# Side-chain replacements in a minibinder for the TGS domain of Obg-like ATPase 1

Target, the TGS domain of Arabidopsis thaliana Obg-like ATPase 1: NLIYFFTAGPDEVKCWQIRRQSKAPQAAGAIHTDFERGFICAEVMKFEDLKELGNEPAVKAAGKYRQEGKTYVVQDGDIIFFKF

Starting design, a minibinder of 94 residues: SLERLVKRWTKAYKKSLGLSDKEAKKFEKILKDLADSLEDLLKKGSKKFVKEMKKAAKKAKKKLKKNFGLSKDEADTLVGNFIIHVYPEYKDNQ

Here is the predicted structure of the unmutated complex.
């Protein structure tokens, strides 16, 4: 009943575990409780889309790099960039 | 350690942004100042954590845009993503 999402630095990727049906602020909160309260929005793409399309600009051009709000339900394999 | 995190991120962005040594030093100081602020907040456990974190983030974003020409979205993404990665690095040293 757990899923994984990723956060990516310039030279590393971290994997985070959360329960199914968790919303984007809850995903930030899994990292640190205060990040949930600080959440504004997130940019999200699927790992599989990035792999298929090759790079972030290509993912954006395909319309698969999305800004999501507080009601977004995180999906397994999401790469998430949190904004505060 | 947070010093290692800052140095690794600076090295990676030096390559991707094509920064000179002087520019990379300036970039590193921005990240170090942000990391130091976050570390203080994490140690204190302040009930003003969110407010102070956002204040530190805003300061870093402004400097990145001014000194390196990052767009608002680029600065928001870099800073938010750095903040997220500071916590596990801090926790590993506890």
């Amino acid at each position: 009943n757990l899923i994984y999402f990723f956060t990516a630095g310039p030279d590393e990727v971290k994997c985070w575990q959360i329960r199914r049906q968790s919303k984007a602020p809850q995903a930030a909160g899994a990292i640190h409780t205060d990040f949930e309260r600080g959440f504004i929005c997130a940019e999200v793409m699927k790992f599989e889309d990035l792999k298929e399309l090759g790079n972030e600009p290509a993912v954006k051009a395909a319309g698969k790099y999305r800004q999501e709000g507080k009601t977004y339900v995180v999906q397994d394999g999401d790469i998430i960039f949190f904004k505060f | 350690s947070l010093e290692r995190l800052v140095k690794r991120w600076t090295k990676a962005y030096k390559k991707s942004l094509g920064l000179s040594d002087k520019e990379a030093k300036k970039f590193e100081k921005i990240l170090k100042d942000l990391a130091d602020s976050l570390e203080d907040l994490l140690k204190k456990g302040s009930k003003k954590f969110v407010k102070e974190m956002k204040k530190a983030a805003k300061k870093a974003k402004k400097k990145l845009k001014k000194n390196f020409g990052l767009s608002k979205d680029e600065a928001d993404t870099l800073v938010g993503n750095f903040i997220i990665h500071v916590y596990p690095e801090y926790k590993d040293n506890q």

The site combined strand, loop and helical surfaces of the target. Binder helix 1 lay against the target loop from Gly9 to Glu12, and helix 3 met target Asp34, Phe35, Arg37, Gly38 and Phe84. Binder helix 4 ran from a charged patch at target Glu43 and Lys83, over a hydrophobic surface that included Ile31, Phe35 and Phe82, to the strand residues Lys14 and Trp16.

All structures and outcomes described here were computed, and remain plausible predictions untested by experiment. Each variant was made from the running best, initially the starting design, and compared with it.

## His85Phe and Tyr87Asp

The variant combining His85Phe and Tyr87Asp in helix 4 was about level with the running best by the score. Binder His85 had hydrogen-bonded to target Thr7 and rested against Thr7, Ala8 and Lys14. Phenylalanine gave up the hydrogen bond but extended the packing to target Gly9 and Glu12. Binder Tyr87 had covered target Ile31, His32 and Phe35, whereas aspartate found no lasting partner. A gain at one position may have offset a loss at the other, although this variant alone could not establish that. Neither replacement was kept.

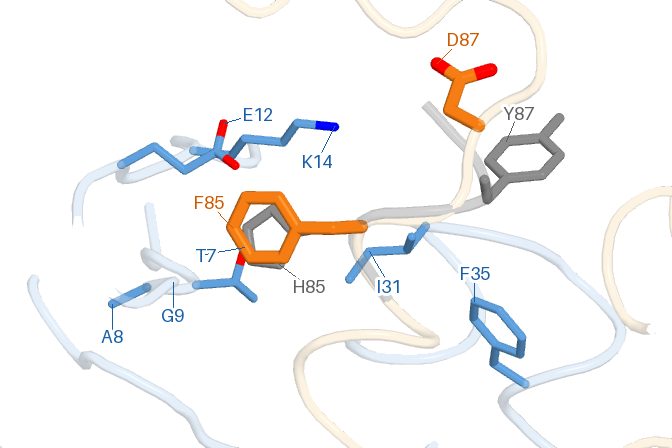
His85Phe and Tyr87Asp, with old side chains in gray, new ones in orange, and target Thr7, Ala8, Gly9, Glu12, Lys14, Ile31 and Phe35 in blue. Each close-up shows one of several predicted models, with close polar atoms joined by dashes; the discussion ignores those that don't recur across predictions.

## His85Glu

His85Glu was far inferior by the score and was discarded. Glutamate still touched target Lys14, but lost the histidine's contacts with Thr7 and Ala8 and brought a negative charge close to target Glu12. Further along helix 4, the salt bridge from binder Asp73 to target Lys83 and the hydrogen bond from binder Thr77 to target Glu43 also disappeared. Charge repulsion and the loss of a flat ring probably both contributed.

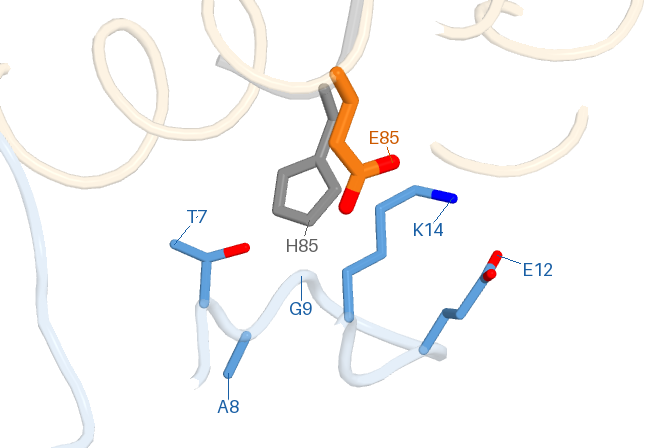
His85Glu beside target Thr7, Ala8, Gly9, Glu12 and Lys14.

## Tyr87Asp

On its own, Tyr87Asp gave a far inferior variant, and the starting design was retained. The short carboxylate only grazed target His32 and no longer reached Ile31 or Phe35, nonpolar side chains that offer a charged group little in exchange for its surrounding water. Because the same replacement had carried no clear net cost alongside His85Phe, the phenylalanine appeared to have compensated for it.

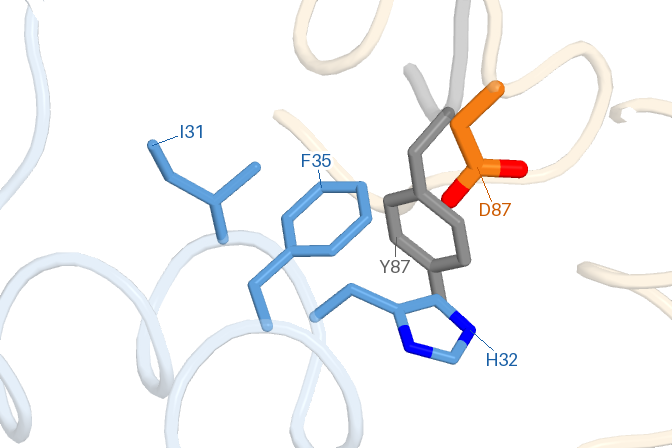
Tyr87Asp with target Ile31, His32 and Phe35.

## Asp73Asn and Asn81Thr

By the score, the pairing of Asp73Asn and Asn81Thr in helix 4 was far inferior, and it was dropped. Binder Asp73 had formed a salt bridge with target Lys83 while lying near the like-charged Glu43. Binder Asn81 had hydrogen-bonded to the backbone of target Ala8 and leaned on target Phe81. The variant could not be placed reliably on the target, so its contacts could not be interpreted, and neither replacement could be singled out as the cause.

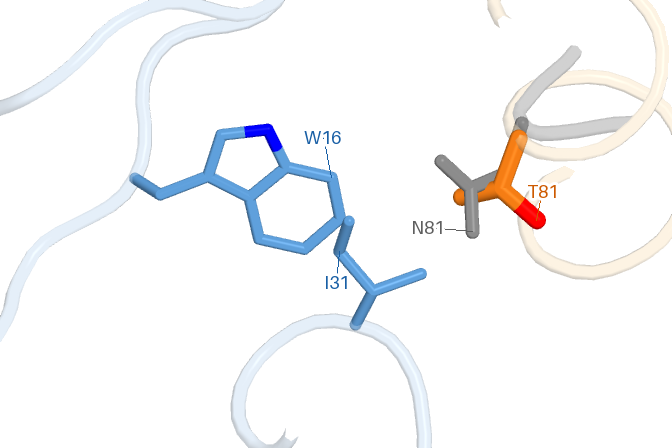
Asn81Thr with target Trp16 and Ile31, the earlier binder superimposed on the variant's pose.

## His85Ala

His85Ala proved far inferior to the running best and was not retained. The methyl group made only glancing contact with target Glu12, leaving behind the histidine's hydrogen bond to Thr7 and its packing against Thr7, Ala8 and Lys14. Binder Glu89 also came close to the similarly charged target Glu12. Since alanine adds no charge, the result suggested that removing the ring at position 85 was costly in itself.

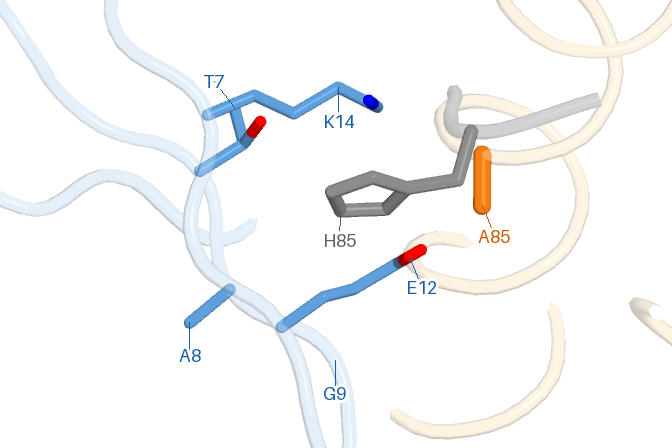
His85Ala with target Thr7, Ala8, Gly9, Glu12 and Lys14.

## Tyr87Leu

The Tyr87Leu variant was far inferior by the score, leaving the running best unchanged. Leucine preserved contact with target Ile31 and His32 but not with Phe35. Hydrophobic character alone therefore seemed insufficient here. The longer, flat tyrosine side chain probably fitted better against a patch that itself presented aromatic rings.

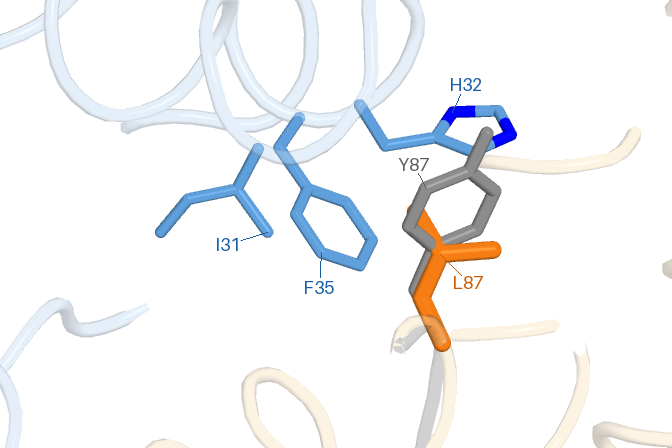
Tyr87Leu beside target Ile31, His32 and Phe35.

## His85Tyr

His85Tyr was slightly superior by the score, and this variant became the running best. Tyrosine retained the hydrogen bond to target Thr7 and added others to the backbone of Thr7, Gly9 and Glu12. Its ring kept the histidine's packing partners and also reached target Gly9 and Glu12. A larger aromatic group appeared to suit this junction of strands and loop, although the benefit was small for so much new hydrogen bonding.

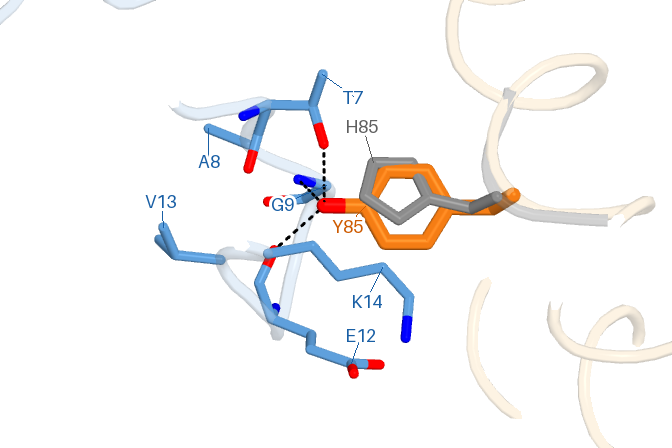
His85Tyr with target Thr7, Ala8, Gly9, Glu12, Val13 and Lys14.

## Pro88Leu

Pro88Leu, late in helix 4, left the score essentially unchanged and was not adopted. Leucine lay against target Lys14 and Trp16, as proline had, so its extra bulk brought no new partner. Binder Met53 lost contact with target Phe35, and binder Tyr85 lost its packing against target Thr7 and its hydrogen bond to the Glu12 backbone, without an evident net penalty.

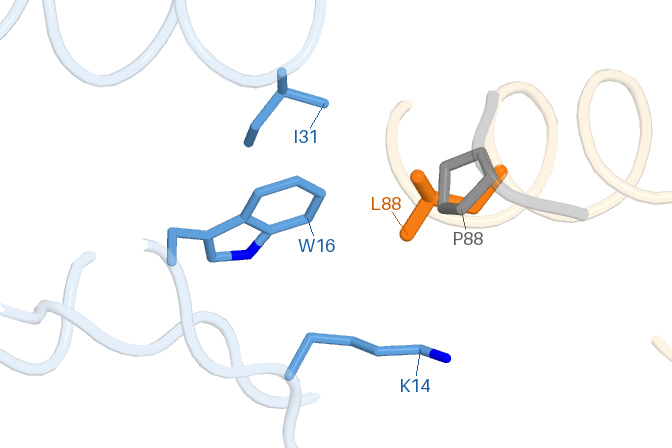
Pro88Leu with target Lys14, Trp16 and Ile31.

## Asp73Asn and Tyr85Phe

Together, Asp73Asn and Tyr85Phe were superior by the score, and both were carried forward. Binder Asn73 exchanged the salt bridge with target Lys83 for a hydrogen bond and removed a negative charge from beside target Glu43. Binder Phe85 lost the tyrosine's hydrogen bonds but still covered target Thr7, Ala8, Gly9, Glu12 and Lys14.

A neutral amide may suit a patch of mixed charge, and phenylalanine avoids the cost of stripping water from a hydroxyl, but the gain could not be divided between them. The tolerance of Asn73 here did suggest that Asn81Thr had been the damaging member of the earlier pair.

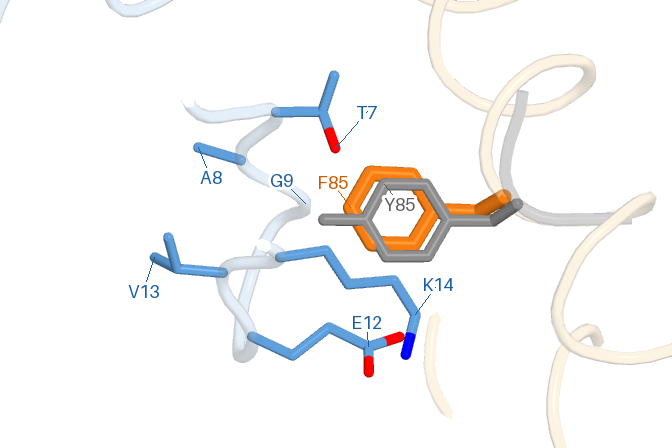
Tyr85Phe beside target Thr7, Ala8, Gly9, Glu12, Val13 and Lys14.

## Glu23Gln

Glu23Gln in helix 2 yielded a superior variant, which became the running best. The replacement removed a negative charge with little change in size. Neither glutamate nor glutamine made persistent contact with the target, so the contacts did not explain the improvement.

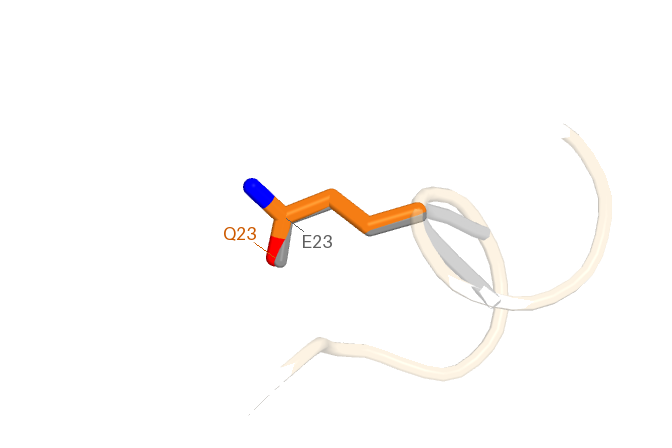
Glu23Gln, with no target residue near enough to be drawn.

## Phe85His

Restoring the original residue through Phe85His was inferior by the score, so phenylalanine stayed. Histidine hydrogen-bonded to target Thr7 and Glu12 but no longer covered Gly9. Binder Trp9 gained a hydrogen bond to target Glu12, while binder Asn81 lost its packing against target Phe81. This direct comparison favored phenylalanine over histidine and suggested that broad ring contact mattered more at position 85 than hydrogen bonding.

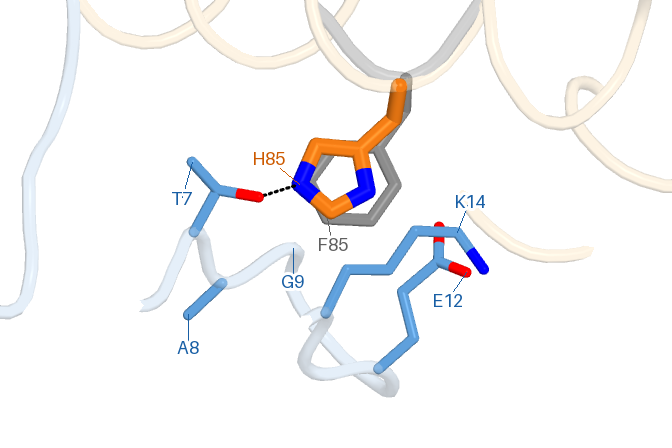
Phe85His with target Thr7, Ala8, Gly9, Glu12 and Lys14.

## Ile83Leu

The Ile83Leu variant, altered in helix 4, was inferior and was set aside. Isoleucine had rested against target Phe35, whereas leucine only brushed Phe35 and Phe84. Binder Phe49 also lost contact with target Phe35, although binder Leu42 gained contact with target His32. Since leucine and isoleucine are isomers, the position of the branch probably determined how well the binder closed around target Phe35.

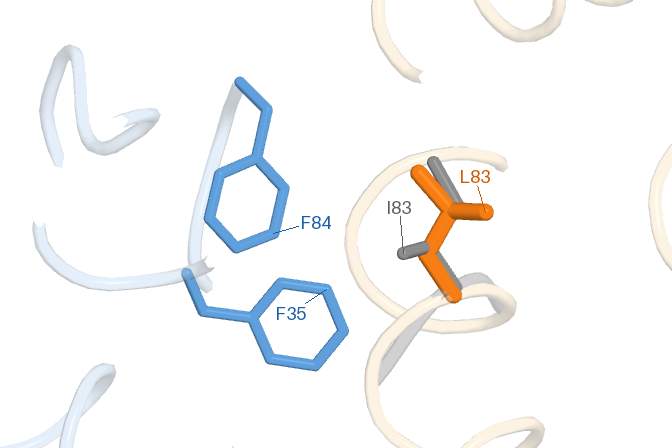
Ile83Leu beside target Phe35 and Phe84.

## Pro88Met

By the score, Pro88Met was far inferior, and proline was retained. Methionine touched the same target residues, Lys14 and Trp16, and the losses lay elsewhere. Binder Phe49 and Met53 both separated from target Phe35, and binder Arg8 lost a salt bridge that it made with target Asp11 in the running best. The long side chain may have shifted the seating of the binder. Loss of proline alone was a less convincing explanation, because leucine had been tolerated in an earlier background.

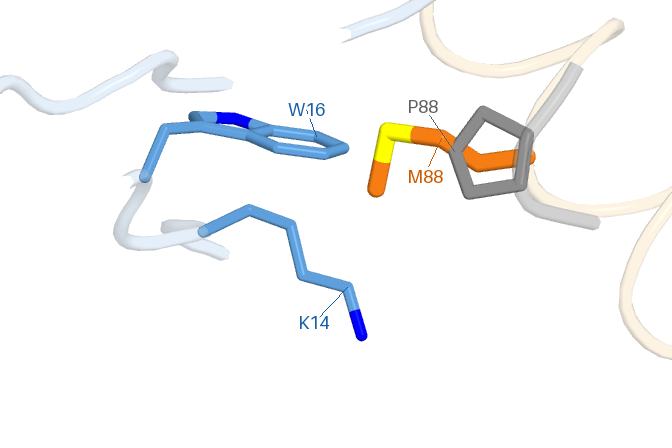
Pro88Met with target Lys14 and Trp16.

## Arg8Lys

Arg8Lys in helix 1 was comparable to the running best by the score and was not taken forward. Arginine had formed salt bridges with target Asp11 and Glu12, while lysine kept only the one with Glu12. A positive charge near this acidic loop seemed to serve about equally well in either form.

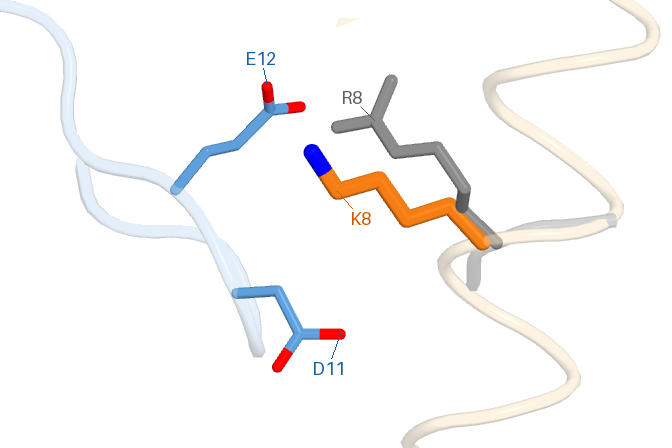
Arg8Lys beside target Asp11 and Glu12.

## Ala12Ser and Asn81Thr

Combining Ala12Ser in helix 1 with Asn81Thr in helix 4 produced a far inferior variant, which was discarded. Binder Ala12 had sat against target Pro10, and binder Asn81 had engaged the target's Ala8 backbone and Phe81 ring. The new arrangement was too uncertain for contacts to be assigned. Both variants containing Asn81Thr behaved this way, which implicated it, although it was never tested alone and a contribution from Ala12Ser remained possible. The shorter, branched threonine may have been unable to reach the target backbone.

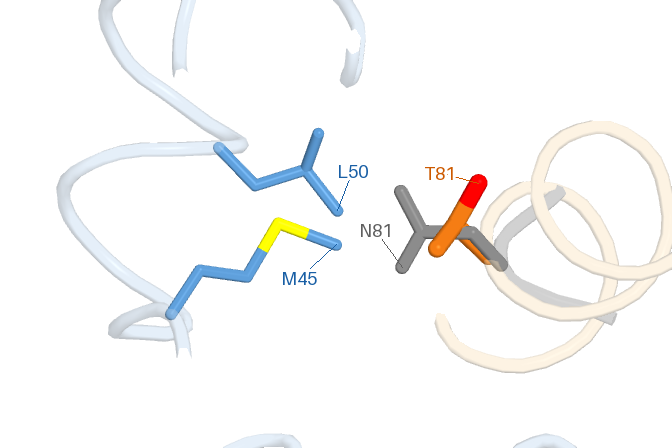
Asn81Thr with target Met45 and Leu50, the earlier binder superimposed on the variant's pose.

## Arg8Lys and Tyr87Ile

The variant carrying Arg8Lys and Tyr87Ile was inferior by the score, and neither replacement was kept. Binder Lys8 touched target Glu12 without a salt bridge, while binder Arg4 formed one with that residue. Binder Ile87 contacted target Ile31, His32 and Phe35, as tyrosine had, but binder Asn81 lost its packing against target Phe81. Because Arg8Lys alone had been neutral, Tyr87Ile was the likelier cause. A branched aliphatic group apparently could reach the same partners without reproducing the fit of the ring.

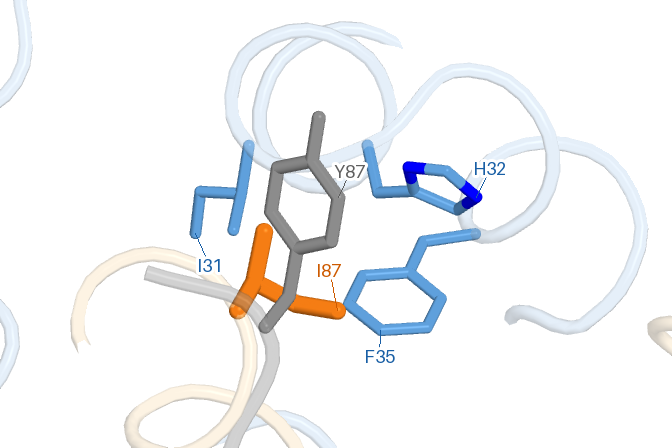
Tyr87Ile with target Ile31, His32 and Phe35.

## Asn81Trp

Asn81Trp was far inferior to the running best and was rejected. No dependable placement on the target emerged. The bulky indole probably could neither fit where asparagine had met target Phe81 nor reproduce its hydrogen bond to the target Ala8 backbone. Here, a change at binder position 81 alone was enough to unsettle the modelled complex.

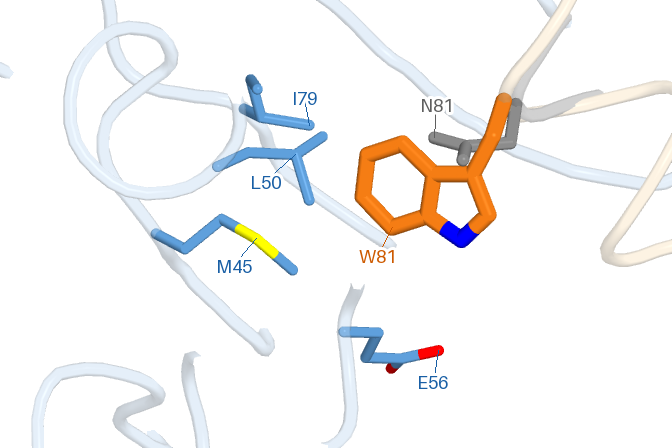
Asn81Trp with target Met45, Leu50, Glu56 and Ile79, the earlier binder superimposed on the variant's pose.

## The final design

The best design overall: SLERLVKRWTKAYKKSLGLSDKQAKKFEKILKDLADSLEDLLKKGSKKFVKEMKKAAKKAKKKLKKNFGLSKNEADTLVGNFIIFVYPEYKDNQ

It differed from the starting design by Glu23Gln, Asp73Asn and His85Phe, the last reached by way of tyrosine. It was far superior to the start by the score, and its interface was predicted with confidence.

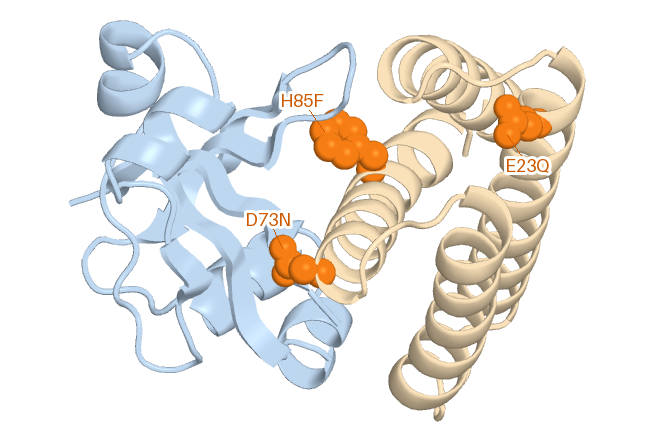
The final complex, with the target in pale blue, the binder in pale orange and the side chains changed by Glu23Gln, Asp73Asn and His85Phe as orange spheres.

## What the predictions favored

Binder helix 4 carried much of the predicted interface. At position 85, the predictions favored a large, uncharged aromatic ring over target Thr7 to Gly9, Glu12 and Lys14, with phenylalanine superior to histidine and tyrosine slightly so. They favored tyrosine at position 87, against target Ile31, His32 and Phe35, and isoleucine at position 83, against target Phe35. Asparagine was preferred at position 81, where its amide reached the target backbone. Binder Ile84 lay in the middle of the hydrophobic surface but was never varied.

Around this core, binder position 8 accepted arginine or lysine facing the acidic loop, and position 88 accepted proline or leucine. Neutral binder Asn73 hydrogen-bonded to both target Glu43 and Lys83 in the final design, although its benefit was not isolated. Binder Gln23 was favored for reasons the contacts did not reveal.

The predictions argued against alanine or an acidic side chain at binder position 85, acidic or aliphatic substitutes for Tyr87, leucine at 83, methionine at 88, and tryptophan or probably threonine at 81. Several inferior variants also loosened the packing around target Phe35, which suggested keeping that ring closely covered.